Editing a minibinder against the UPF0102 protein DDW89_05570

The binder covered a mostly nonpolar surface of UPF0102 protein DDW89_05570, from Gammaproteobacteria: one face of a helix, the following loop and the start of a strand, bordered by polar residues near the C-terminus. All structures here were modeled, and every effect on binding is an estimate that no experiment has checked.

Target sequence: MSGSGAQAEDIALEHLLGRGLQLITRNYRCRGGEIDLIMSDKQILVFIEVRHRTRTDFGTPEATVSHSKRRRLVLAARTYLYTHLMYAARPMRFDVLAIQGPLLERRIRWVQNAFASDE

Starting binder: MNFALEFAKQQVKNDDDLKEFLKRLSKTLSDDEIKKYIKYFAKKGDYYFAKKLLEILERRAKQ

The predicted pose of the binder on its target:
Amino acid sequence: MSGSGAQAEDIALEHLLGRGLQLITRNYRCRGGEIDLIMSDKQILVFIEVRHRTRTDFGTPEATVSHSKRRRLVLAARTYLYTHLMYAARPMRFDVLAIQGPLLERRIRWVQNAFASDE
Amino acid sequence: MNFALEFAKQQVKNDDDLKEFLKRLSKTLSDDEIKKYIKYFAKKGDYYFAKKLLEILERRAKQ
């Protein structure tokens, strides 16, 4: 599994590790959904979507996640939590880690609480 | 901020799932955590689930 998507995920992971988050798992997949990174921020369980765009499209913020992508991410998080109840007592959030530009000249934007789970 | 338990509960589809879910919660959560969730779900109007959580505490107290 190599390619620019895998490199972007590695960059995102290294960035978030440098910010003090701890990795729980990556590339979690279930029927109907997937999560790029699952990490902890102290006691908070963080489900992270990694986005990479070499160029910014006009009219679309770099950290925006489509409705269908949000639904798939939320479904995957529900499935993950149902099967891993050791995390049941934790607060949780959804983040977006946006990488813009060529990977060698990238800019990183970490958007915490990028969307609510009740949509 | 949502709690993971509320999210996991959304995957419970029927009574058999609920029984298994509660058994797993009983093995995982402390009394203090269960008490917190009893209050949480009661405030949200989910009295049935709050009662099921209370039953875990009652069972533990009798063991």

The binder had 63 residues, so any higher residue number belongs to the target. Its N2, A4 and L5 made backbone hydrogen bonds with target M92, R90 and A88, respectively. Its first helix lay against R78, L81 and Y82, its second covered Y82 and L85, and its third reached A89. Each mutant was made from the best design so far, called the parent sequence.

R24H was predicted to be strongly deleterious. Binder R24 had lain against L85 and hydrogen-bonded to the backbone of Y82. Histidine may be too short to do both, but the mutant could not be placed reliably on the target.

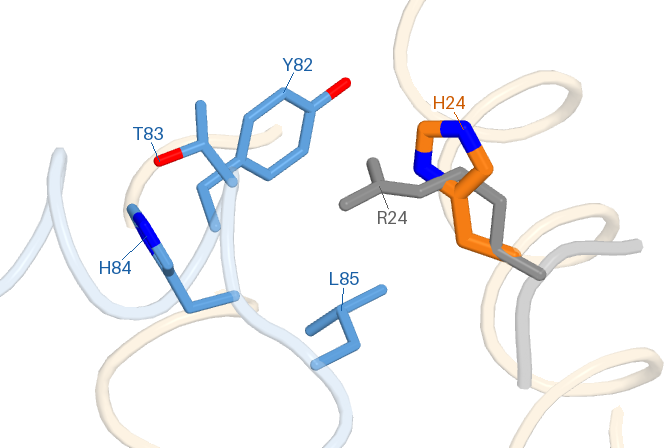
R24H beside target Y82 and L85, with the old side chain gray, the new one orange and target residues blue. Here and below, any dashes link polar atoms that lie close in one sampled model; the description keeps to bonds found in a majority of the models.

Combining M1F, A4G and F21I was expected to give a much weaker binder. The original residues had touched P91, the L81/A88 patch and the Y82/L85 patch, respectively. Glycine removes a packing methyl and can loosen a helix, but without a dependable model no single edit could be blamed.

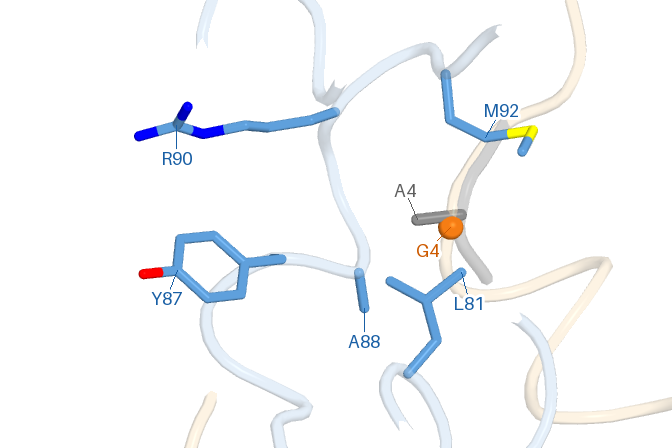
A4G among target L81, A88 and R90.

F21L with Y37A and I38V was predicted to be highly deleterious, and its binding mode was uncertain. It removed the aromatic rings that had met Y82, L85 and A89, along with the tyrosine's hydrogen bond to the A88 backbone. Binder I38 had made no consistent target contact.

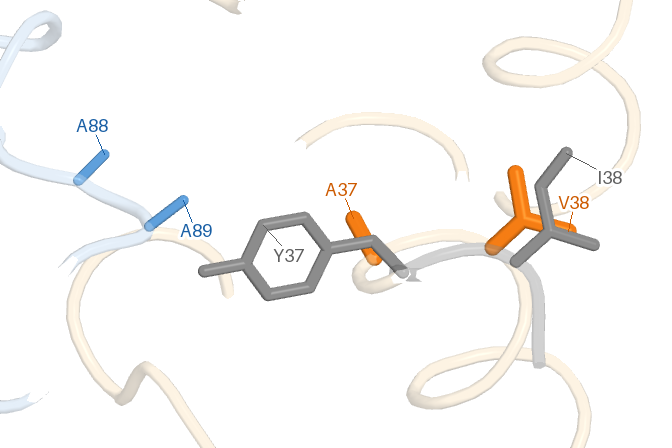
Y37A and I38V near target A88 and A89.

The mutant carrying L25Q, E33R and Y37A was expected to be a far weaker binder. Binder L25 had rested on L85, and E33 and Y37 on A89. No clear arrangement emerged, though poorer nonpolar coverage of these residues was a plausible cause.

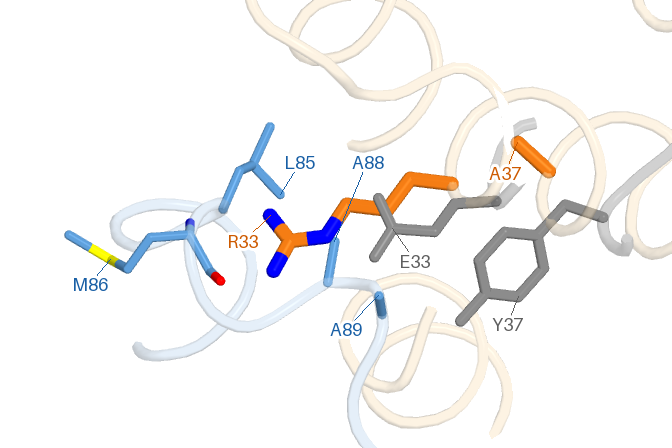
Y37A and E33R, overlaid on the parent's pose, near target L85, A88 and A89.

F7V was predicted to be beneficial and was carried into the parent sequence. In the first helix, binder F7 had contacted R78, L81, M92, F94 and S117, of which valine kept R78, L81 and M92. A gain despite less contact suggested that the ring had been too bulky for the site.

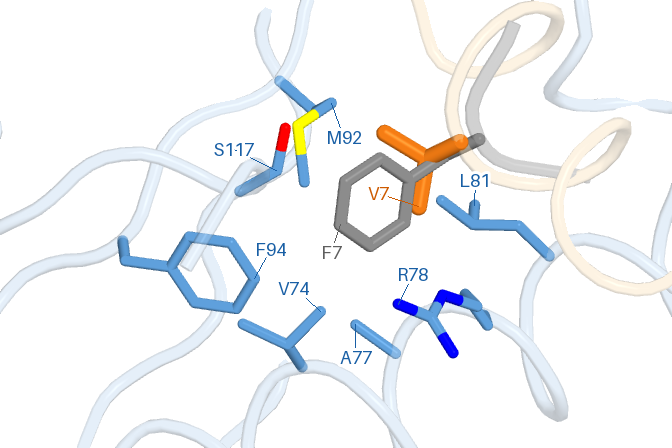
F7V among target R78, L81, M92, F94 and S117.

Together, N2K, Q10E and T28A were expected to make a stronger binder, and all were kept. Binder K2 retained the hydrogen bonds to M92 and S117 and added a salt bridge to D118. E10 turned a hydrogen bond with R78 into a salt bridge, while A28 settled against L85, which threonine had only grazed. Charge pairing probably helped, although no edit was tested alone.

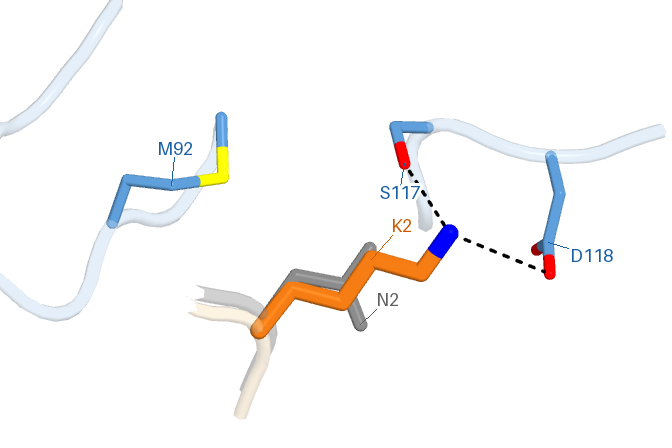
N2K beside target M92, S117 and D118.

The pair L5M and A8M was predicted to be deleterious. Binder M5 kept its backbone bond to A88 but lost the packing there, and M8 reached further, to L85. Other contacts formed nearby, but binder V7, E10 and Q11 lost packing against L81, R78 and Y82, respectively, as though added bulk had shifted the first helix.

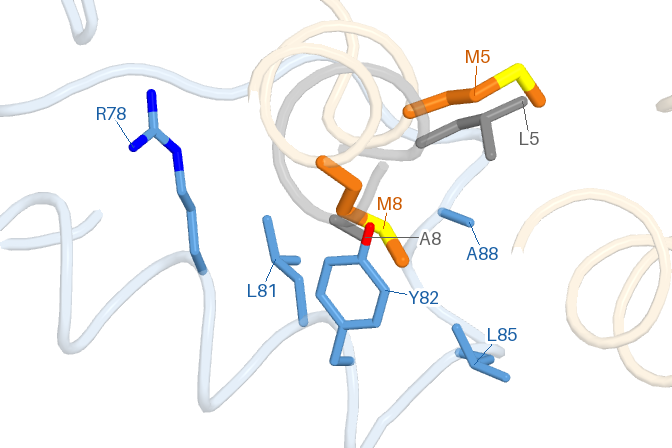
A8M and L5M near target L81, Y82, L85 and A88.

Q11L with D17M was predicted to be beneficial, and this mutant became the parent sequence. Binder L11 lay against R78 and Y82 as glutamine had, M17 made a new, glancing contact with Y82, and E10 gained a hydrogen bond to S117. More nonpolar surroundings may have suited the Y82 ring, though the edits' contributions could not be separated.

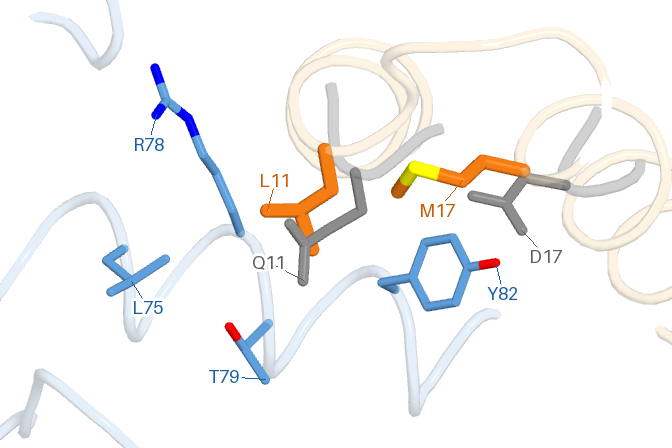
Q11L and D17M near target R78, T79 and Y82.

A much weaker binder was expected from A4E, V7W and E33L. Binder A4 and V7 had both fitted against L81, and E33 against A89. The model gave no trustworthy placement, but a charge at position 4 and a large ring at position 7 could each have disturbed close packing.

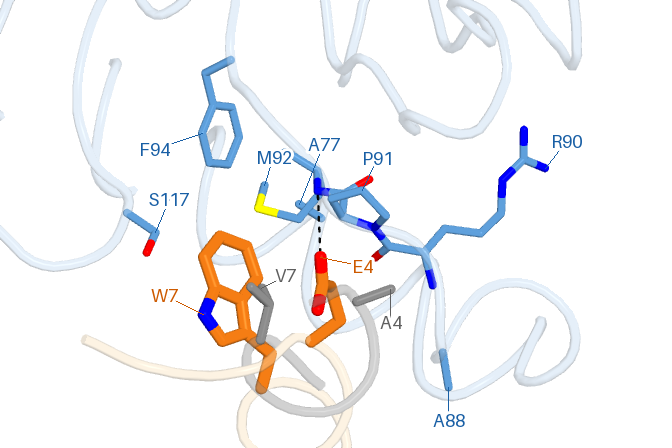
V7W and A4E among target A88, R90, M92 and F94.

V7I was predicted to be deleterious. Isoleucine touched R78, L81 and M92 just as valine had, but binder E10 lost its hydrogen bond to S117. Taken with the earlier phenylalanine, this suggested little room for anything larger than valine.

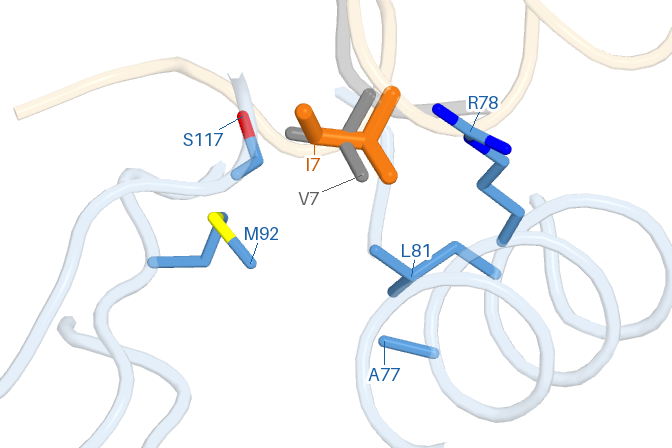
V7I beside target R78, L81 and M92.

With K2F and A4S, the binder was expected to be weaker. Its F2 gained packing against M92 and A116 but gave up the D118 salt bridge and the S117 hydrogen bond. S4 added hydrogen bonds to the Y87 and R90 backbones, while binder E10 and Y37 lost theirs to S117 and A89, respectively. The new contacts apparently did not repay the losses.

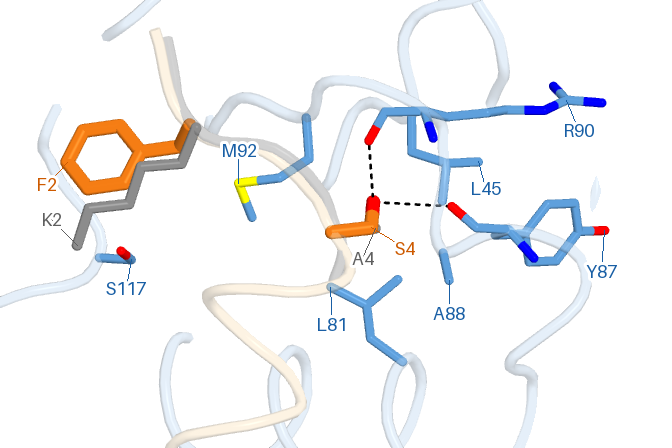
A4S and K2F near target Y87, R90, M92 and S117.

F3D plus R24V was predicted to be severely deleterious, with no well-defined complex. Binder F3 had covered P91, and R24 had stretched along Y82 and L85. Aspartate is a poor partner for a proline ring and valine lacks arginine's reach, so either could have contributed.

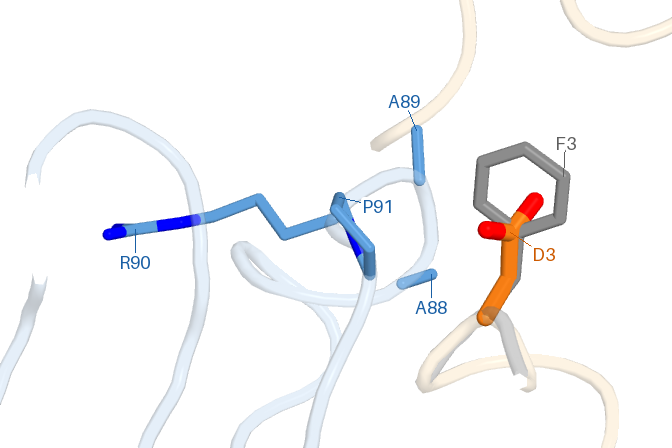
F3D beside target A89, R90 and P91.

K2R, F21E and L29M were expected to yield a far weaker binder, whose position on the target remained unresolved. Arginine preserved the charge that had paired with D118, and binder L29 had only brushed A88. The likeliest cause, though unproven, was a carboxylate replacing the F21 ring against Y82 and L85.

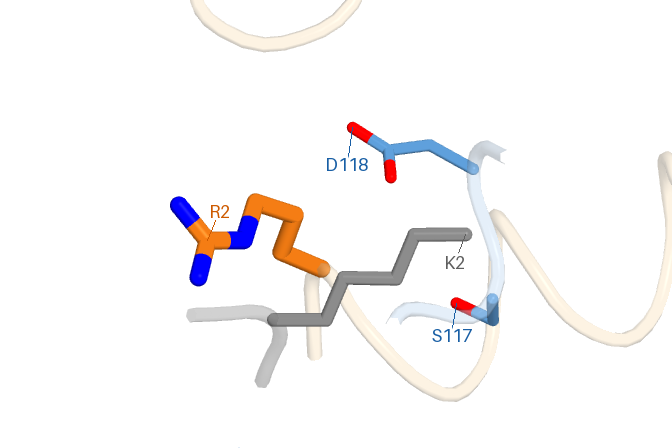
K2R beside target S117 and D118.

Y37F was predicted to be strongly beneficial and entered the parent sequence. In the third helix, tyrosine had packed against A88 and A89 and hydrogen-bonded to their backbones. Phenylalanine kept only the A89 packing, and binder M1 lost a contact with target I44. These contacts did not explain the gain; perhaps burying the hydroxyl had cost more than its bonds returned.

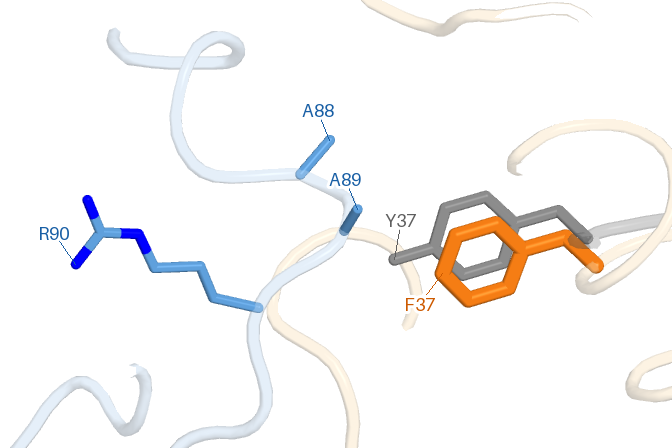
Y37F near target A88, A89 and R90.

The combination of L11Y, F21Y and R24Q was predicted to be highly deleterious. Binder Y11 hydrogen-bonded to T79 but no longer packed against R78, while Y21 kept the phenylalanine's partners. Q24 lost the bond to the Y82 backbone and scarcely reached L85, and K2 and E10 both let go of S117. The loss at position 24 recalled R24H, although the blame may have been shared.

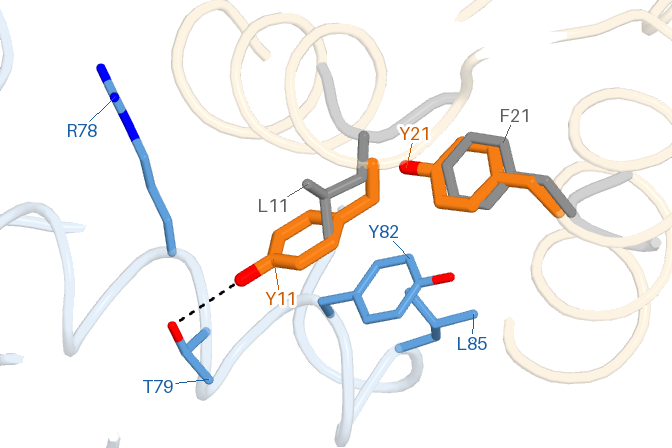
L11Y and F21Y near target R78, T79, Y82 and L85, with the parent overlaid on the mutant's pose.

A4W was expected to produce a much weaker binder. The alanine had tucked between L81 and A88 while its backbone bonded to R90. The mutant had no reliable placement, probably because an indole could not fit where the chains approached so closely.

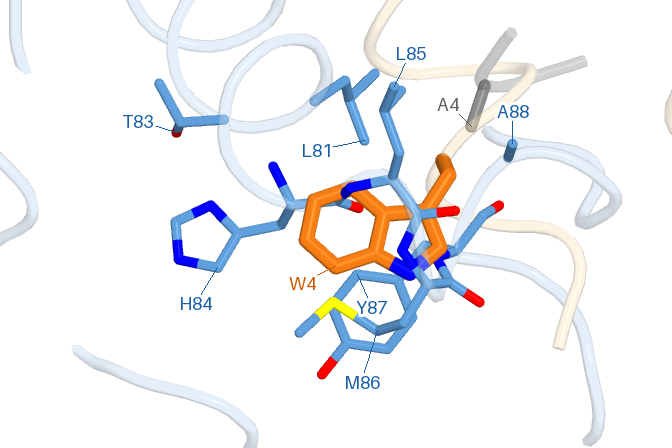
A4W, overlaid on the parent's pose, among target L81, L85, Y87 and A88.

For E10Y, the predicted effect was strongly deleterious. Binder E10 had formed a salt bridge with R78 and a hydrogen bond with S117. The new contacts could not be established, but losing the negative charge and adding bulk were both plausible causes.

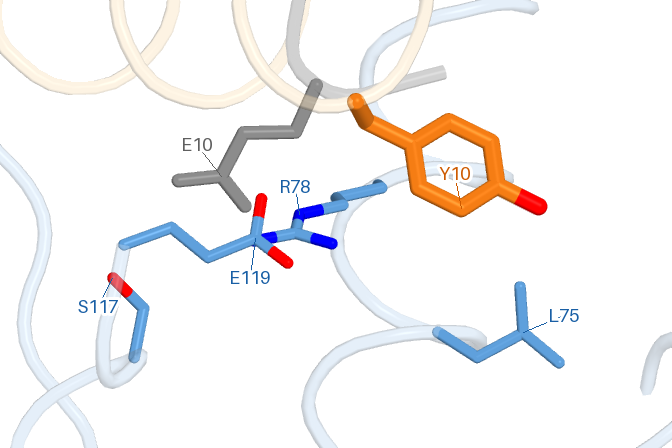
E10Y near target L75, R78 and S117.

F3Y was predicted to be neutral, so the parent sequence stayed unchanged. Either ring lay against P91, and the added hydroxyl seemed to matter little.

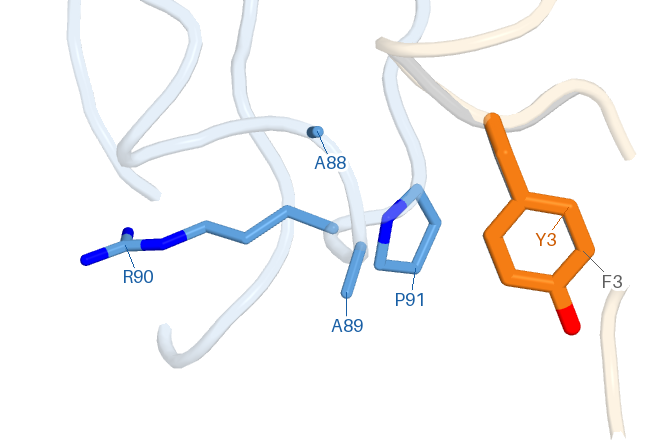
F3Y beside target R90 and P91.

The best design carried N2K, F7V, Q10E, Q11L, D17M, T28A and Y37F. It was expected to be a much stronger binder than the starting design, and its interface was modeled with confidence.

Final binder: MKFALEVAKELVKNDDMLKEFLKRLSKALSDDEIKKFIKYFAKKGDYYFAKKLLEILERRAKQ

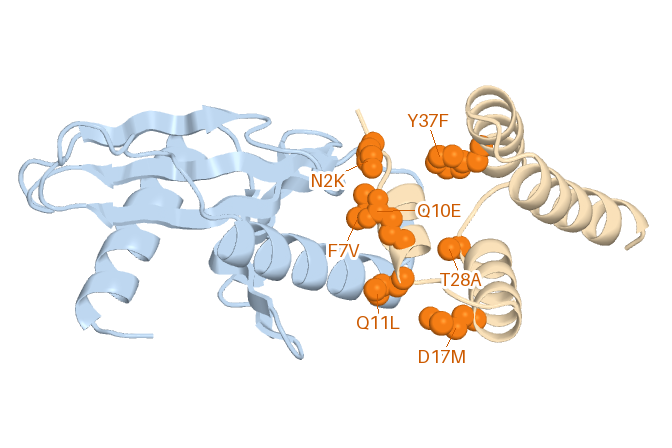
The whole final complex, with the target pale blue, the binder pale orange and side chains that differ from the start as orange spheres.

For this target, the predictions favored a binder whose positions 2, 4 and 5 made backbone hydrogen bonds along the target's loop and strand, with small nonpolar side chains facing L81: alanine at 4 and 8, and valine at 7. At the polar border they favored lysine at 2 beside D118 and glutamate at 10 beside R78. Target Y82 and L85 were best covered by binder L11, F21, L25 and A28 together with the long R24, although several of these preferences rested on combined edits. Position 3 accepted phenylalanine or tyrosine over P91, whereas position 37 did much better with phenylalanine against A89. The changes to avoid, by these predictions, were added bulk at 4 or 7, loss of the glutamate at 10, a shorter side chain at 24, and probably polar or charged groups against L85 and P91.